# Designing a minibinder against a DUF952 domain protein

The surface this binder covers is built from short stretches of helix, strand and loop, and mixes aromatic and aliphatic side chains with polar and charged ones. It belongs to a DUF952 domain-containing protein from Dikarya. The binder is a helical minibinder of 66 residues.

Target sequence: MSTESANPTYIYKLIPYTAPPPTPLPPALPVSELDQKSGFIHLSTALQIPGTLKHFFTDDPSVYILRIPYSAIEKDIRWESPDAKVCGSRPGESLFPHLYNGLKLGRDEVDSMQAWTRTEGGGWDEALKQAQEWLVL

Starting binder sequence: MSALERRRKALEKSDYFDLAWFIIREFVKVDPEEAERVLEEAGDDFDKFMRLARKLPKFRKLLKLR

Every structure and every effect on binding described here comes from computation, with no experiment behind it. All mutations are in the binder, and each mutant is built from, and compared with, the best design so far.

## 1. L65M

Near the binder's C-terminus, Leu65 rests against target Glu33 and forms backbone hydrogen bonds with target Glu33 and Leu34. What does methionine do here?

The mutation is computed to be strongly favorable and is carried forward. Met65 keeps the backbone bonds and extends its packing to target Leu34 and Lys37, while binder Tyr16 and Phe46 gain contact with target Phe56. The longer, unbranched side chain probably reaches surface that leucine cannot.

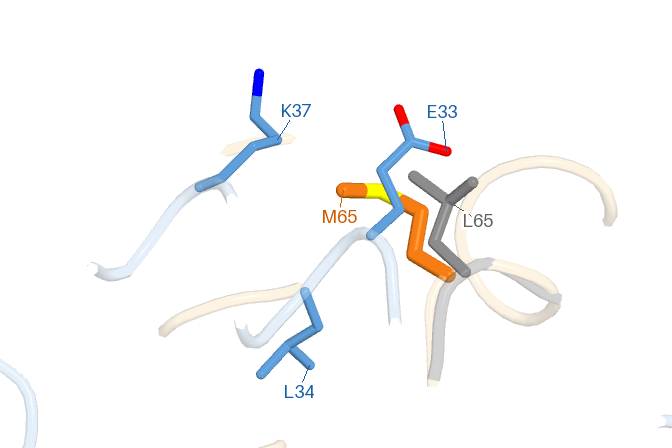
L65M beside target Glu33, Leu34 and Lys37, with the old side chain gray, the new one orange and target residues blue. Each close-up shows one of several predicted models, with close polar atoms joined by dashes; a bond that most other predictions lack is treated as absent in the text.

## 2. A20H

Ala20, in the binder's second helix, sits against target Phe56. How does histidine fare in its place?

By the model, this mutant is far less likely to bind, and Ala20 stays. No reliable bound arrangement emerges, so there are no new contacts to read. The space beside the target's ring may be too tight for anything so bulky.

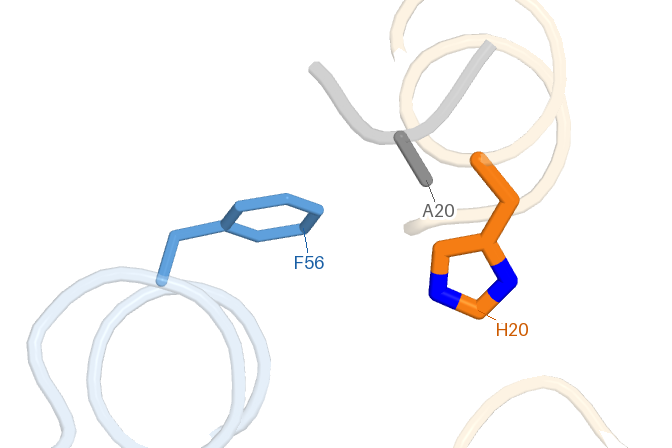
A20H near target Phe56, with the mutant laid onto the earlier design's pose.

## 3. Y16E/F46M

The binder's loop residue Tyr16 lies across target Gly51, His55 and Phe56, and Phe46 in its fourth helix also meets that histidine and phenylalanine. What follows when glutamate and methionine replace them?

The calculation heavily disfavors the pair, which is dropped. Met46 keeps the same partners, but Glu16 reaches only target Gly51. A charged group plausibly covers this aromatic patch poorly, though either mutation could be responsible.

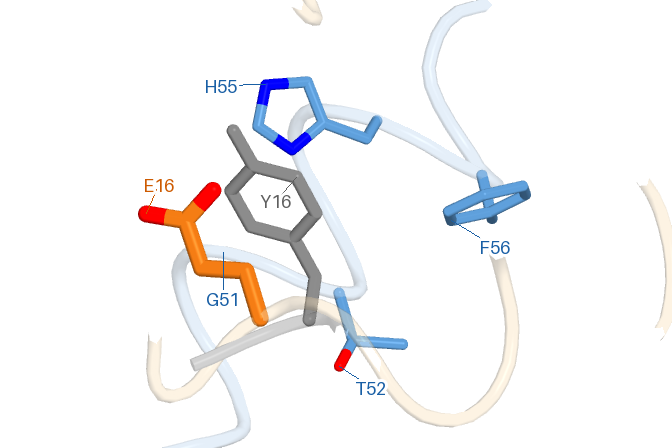
Y16E with target Gly51, Thr52, His55 and Phe56.

## 4. L63Q

Leu63, in the binder's fifth helix, leans on target Phe56. What is the effect of glutamine, similar in size but polar?

It is computed to be very unfavorable, so leucine remains. Gln63 still touches target Phe56, but binder Tyr16 and Phe46 lose their hold on that ring. An amide likely disturbs the hydrophobic cluster around it.

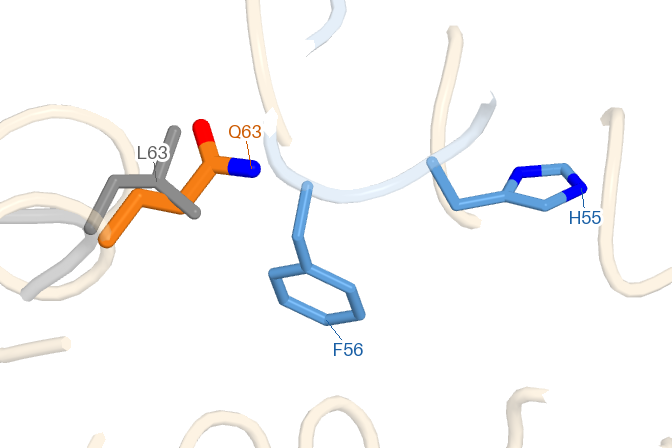
L63Q next to target His55 and Phe56.

## 5. D18T

From the binder's second helix, Asp18 hydrogen-bonds to target His42 and His98 and nestles against target Phe96. How does threonine compare?

The mutant is less likely to bind, by the model, and is set aside. The binder shifts position. Thr18 keeps the bond to target His98 and picks up target Ser81 and Pro82, but loses the bond to target His42. A carboxylate seems better able than a hydroxyl to bridge the histidines.

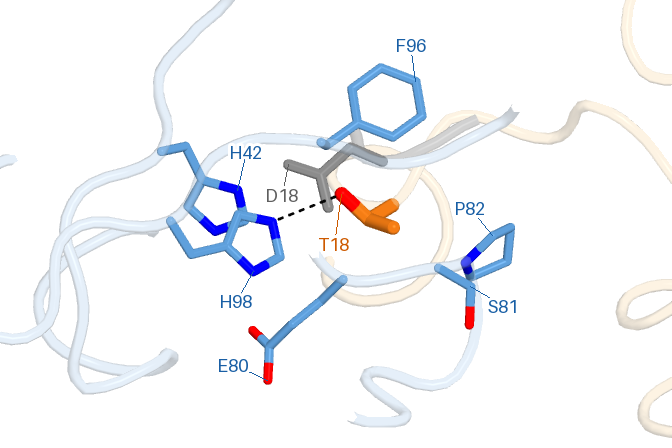
D18T among target His42, Glu80, Ser81, Pro82, Phe96 and His98.

## 6. D18H/A20W

Binder Asp18 links target His42 and His98, while binder Ala20 faces target Phe56. What happens with histidine and tryptophan at these positions?

The calculation strongly disfavors this mutant, and neither mutation is kept. The model cannot place the binder with confidence. Crowding at position 20 would agree with A20H, but the carboxylate is gone too, and the effects cannot be separated.

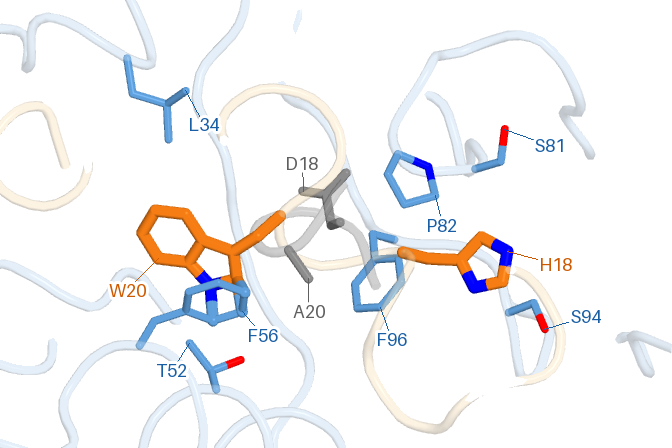
D18H/A20W with target Leu34, Thr52, Phe56, Ser81, Pro82, Ser94 and Phe96.

## 7. Y16N/E26I

Binder Tyr16 covers target Gly51, His55 and Phe56, whereas Glu26 in the second helix only grazes target Lys37. What do asparagine and isoleucine bring?

Together they are computed to be highly unfavorable and are discarded. Asn16 leaves the tyrosine's patch and merely brushes target Phe96; Ile26 remains marginal. As with Y16E/F46M, losing the aromatic ring is a reasonable suspect, but no mutant tests that alone.

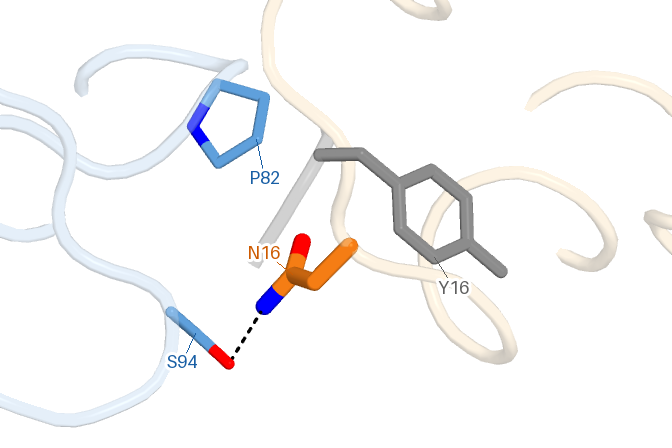
Y16N with target Pro82 and Ser94, the old binder laid onto the new pose.

## 8. D15F/R54K

The binder's loop residue Asp15 touches target Gln48, and Arg54 in its fourth helix lies against target Thr58. How does the model respond to phenylalanine and lysine?

It makes binding much less likely, and the best design so far stands. Lys54 hydrogen-bonds to target Thr58 and the backbone of target His55, but Phe15 finds no lasting partner, and binder Tyr16 slips off target Gly51 and His55. The new bonds may not offset a disturbed loop, though neither mutation is isolated.

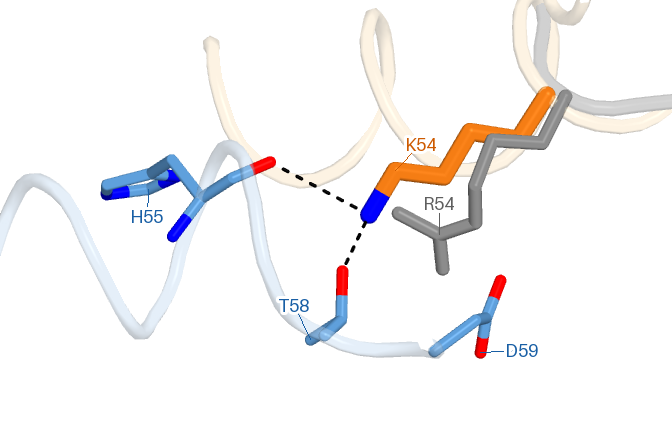
R54K near target His55, Thr58 and Asp59.

## 9. M50Y

Met50, in the binder's fourth helix, presses on target Phe56. What difference does tyrosine make?

The calculation is essentially indifferent, so methionine stays. Tyr50 keeps that contact and adds a hydrogen bond to target Asp59. Meanwhile binder Tyr16 trades target Gly51 and Phe56 for Thr52, so gains and losses may cancel.

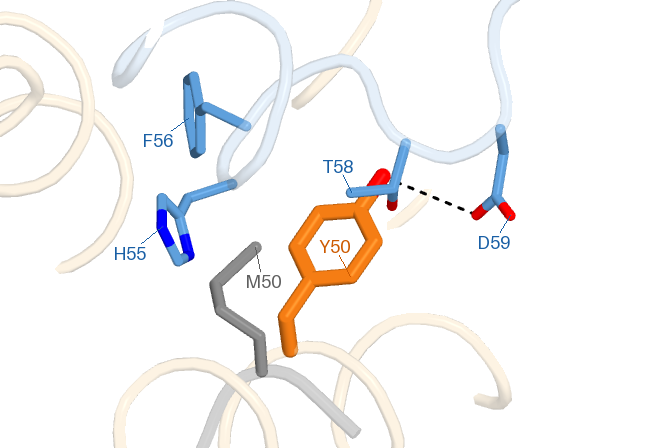
M50Y with target His55, Phe56, Thr58 and Asp59.

## 10. F17M

Early in the binder's second helix, Phe17 contacts target Pro82 and Phe96. What comes of exchanging it for methionine?

The exchange is strongly disfavored by the calculation and is not adopted. Met17 touches the same residues, while binder Tyr16 loses target Phe56. That may contribute, but the contacts do not clearly explain so large a drop.

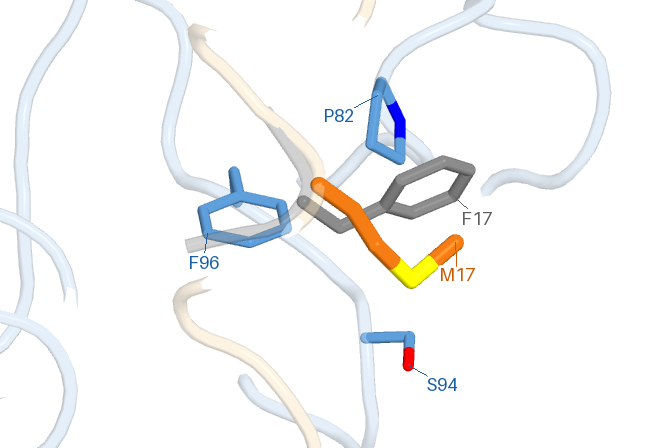
F17M beside target Pro82, Ser94 and Phe96.

## 11. E12K/S14L

In the binder's loop, the Glu12 backbone hydrogen-bonds to target Ser94, and Ser14 skims target Phe96. How do lysine and leucine perform there?

By the model, the mutant is much less likely to bind, and it goes no further. Lys12 has no consistent target contact, and Leu14 gets no better grip than serine. Since the lost bond came from the backbone, a change in loop shape is a possible cause, attributable to either mutation.

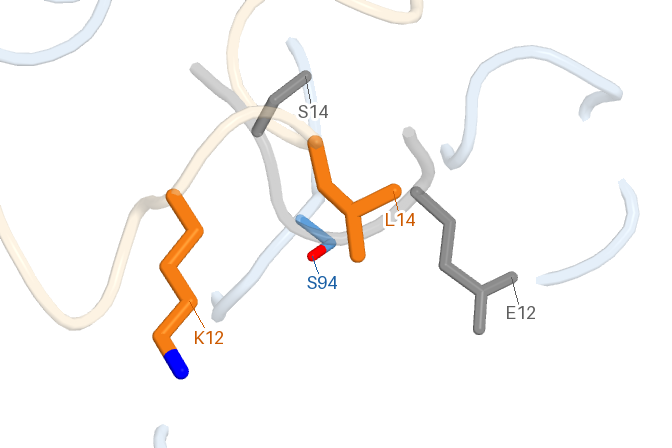
E12K/S14L near target Ser94, with the old binder laid onto the new pose.

## 12. R66H

The binder's terminal Arg66 lies against target Pro16 and Phe57 and forms a salt bridge with target Asp60. It also hydrogen-bonds to the backbone of target Phe56 and, through its own backbone, to target Ser32. What does histidine make of this site?

The computed effect is sharply unfavorable, and arginine is retained. His66 holds on to target Phe56 and Phe57 but loses Pro16, Ser32 and the salt bridge. Shorter and mostly neutral, it probably lacks the reach and charge this site suits.

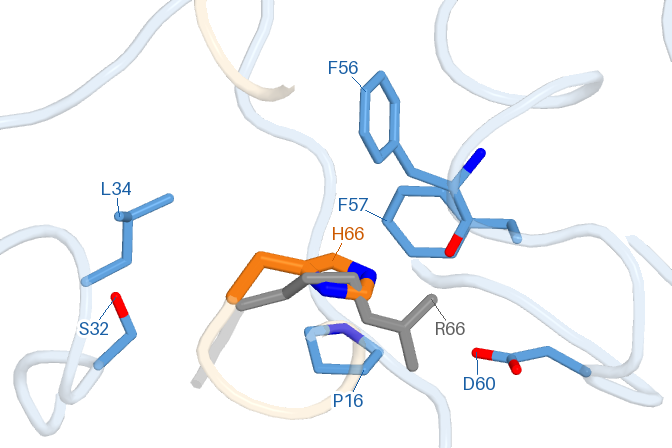
R66H among target Pro16, Ser32, Leu34, Phe56, Phe57 and Asp60.

## 13. K13G/F17A

The binder's loop residue Lys13 forms a salt bridge with target Glu93, and binder Phe17 meets target Pro82 and Phe96. What results from trimming them to glycine and alanine?

The calculation favors this mutant, which becomes the best design so far. The salt bridge disappears, Gly13 takes over from binder Glu12 in making a backbone hydrogen bond to target Ser94, and Ala17 still touches target Phe96. Glycine's flexibility and alanine's small size may let the loop settle more comfortably, but the credit belongs to the pair.

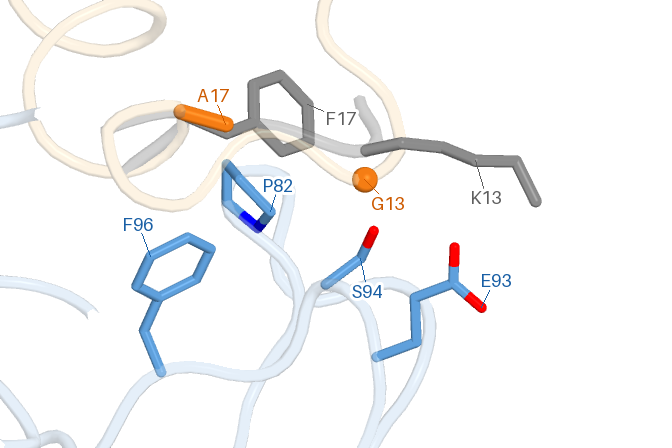
K13G/F17A with target Pro82, Glu93, Ser94 and Phe96.

## 14. D15S

Binder Asp15 sits against target Gln48, just ahead of the second helix. How does serine do?

It is computed to be very unfavorable, so aspartate stays. Ser15 keeps the contact, yet a distant salt bridge, now present in the best design so far between binder Glu26 and target Lys37, is lost. Aspartate may help position the helix, although the local contacts offer no explanation.

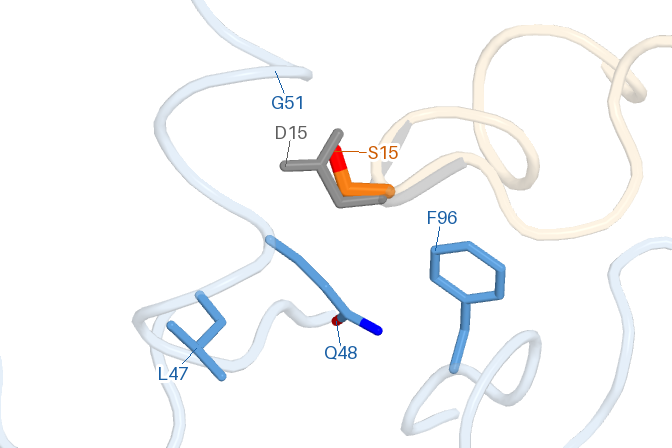
D15S near target Leu47, Gln48, Gly51 and Phe96.

## 15. D15S/K29R

Binder Asp15 touches target Gln48, while Lys29 in the second helix has no regular target partner. What if serine at the first comes with arginine at the second?

Binding is less likely, by the model, and the pair is rejected. Ser15 again meets target Gln48, and Arg29 brings its positive charge near target Lys37. The setback is milder than with D15S alone, which this like-charge approach does not explain.

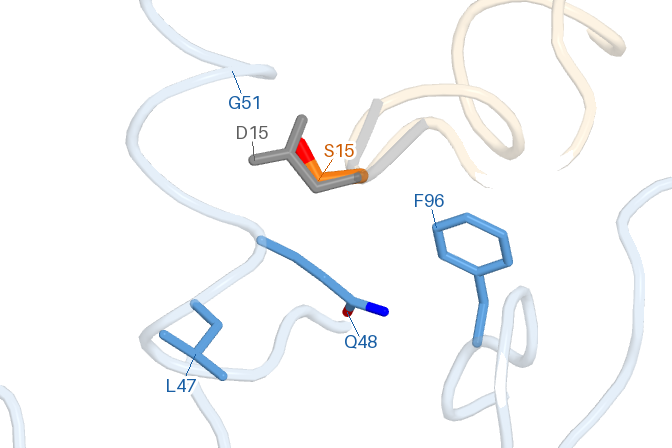
D15S in this double mutant, with target Leu47, Gln48, Gly51 and Phe96.

## 16. D15S/F22Y

Phe22, in the binder's second helix, rests on target Leu34 and Lys37, and binder Asp15 on target Gln48. What is the result of combining tyrosine at 22 with serine at 15?

The combination is heavily disfavored by the calculation and is left behind. Tyr22 leaves target Lys37, reaches target Phe40 and His42, and hydrogen-bonds to the backbone of target Pro82. Binder Leu19 loses target Leu34, and the Glu26 salt bridge goes. D15S alone is similarly costly, so tyrosine need not be the cause, but its added contacts bring no rescue.

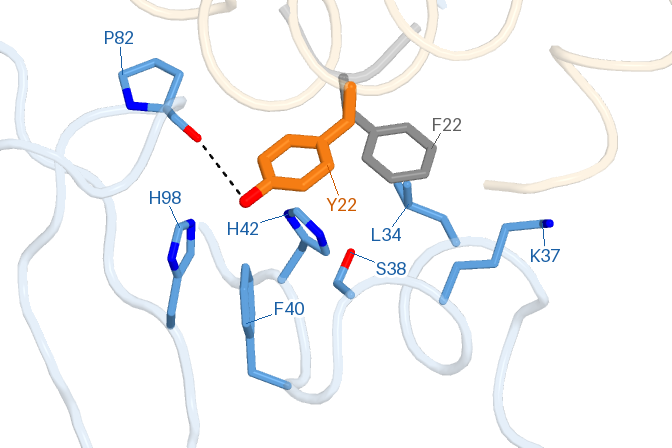
F22Y among target Leu34, Lys37, Ser38, Phe40, His42, Pro82 and His98.

## 17. I23F

Ile23, also in the binder's second helix, contacts target Phe56. What does a phenylalanine ring change?

The mutant is about as likely to bind, by the model, and isoleucine is kept. Phe23 adds target Leu34, while neighboring binder Phe22 loses target Lys37, suggesting an even trade in packing.

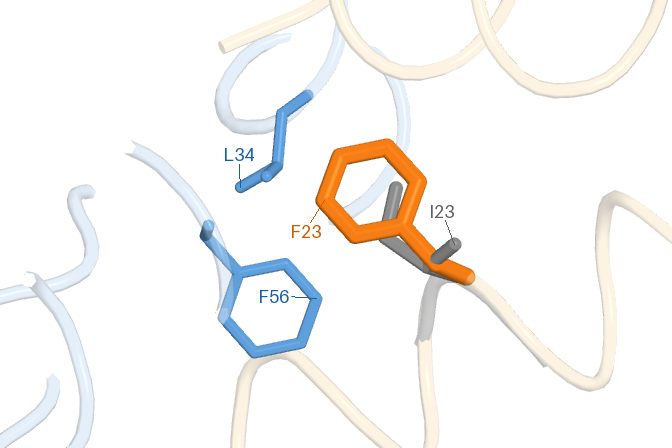
I23F beside target Leu34 and Phe56.

## 18. R25Q

Arg25, in the binder's second helix, makes only glancing contact with target Pro82. What happens with uncharged glutamine?

The mutation is computed to be roughly neutral and is not carried forward. Gln25 has no persistent target contact, so this position probably contributes little to the interface.

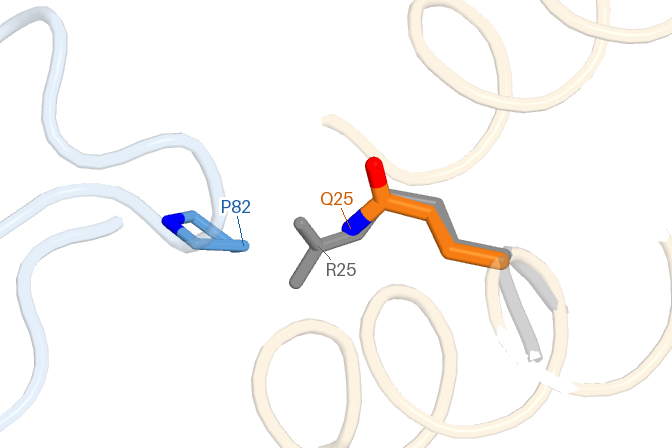
R25Q near target Pro82.

## What this target wants from a binder

The best design overall is K13G/F17A/L65M. It is predicted to be far more likely to bind than the starting design, and the model is confident of its interface.

Final binder sequence: MSALERRRKALEGSDYADLAWFIIREFVKVDPEEAERVLEEAGDDFDKFMRLARKLPKFRKLLKMR

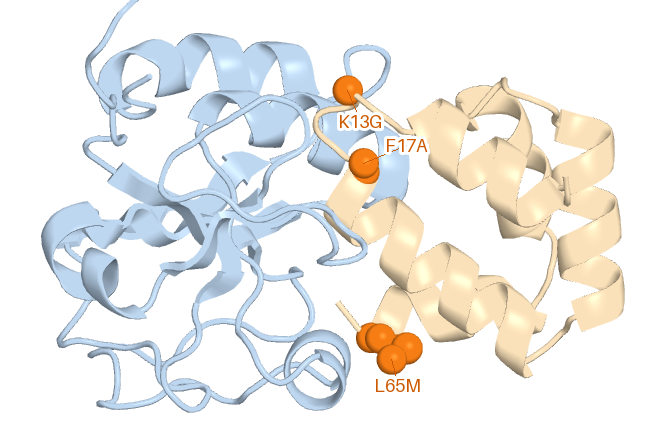
The whole final complex, with the target pale blue, the binder pale orange and side chains that differ from the start as orange spheres.

The predictions favor a hydrophobic shell around target Phe56, formed by binder Tyr16, Leu19, Ala20, Ile23, Phe46, Met50 and Leu63. Within it, they favor a small residue at 20, a nonpolar one at 63 and, on the evidence of double mutants only, an aromatic ring at 16. Positions 23 and 50 accept aromatic side chains without computed gain.

Around that shell, the calculation prefers methionine at binder position 65 to cover target Glu33, Leu34 and Lys37, arginine at 66 to reach target Asp60, and aspartate at 18 to bridge target His42 and His98. It also prefers aspartate at 15, and glycine at 13 together with alanine at 17.

The predictions argue against bulk at binder position 20, glutamine at 63, methionine at 17, and replacing Asp15, Asp18 or Arg66 with the residues tried. New contacts alone are a poor guide, since several mutants add hydrogen bonds with no improvement in predicted binding.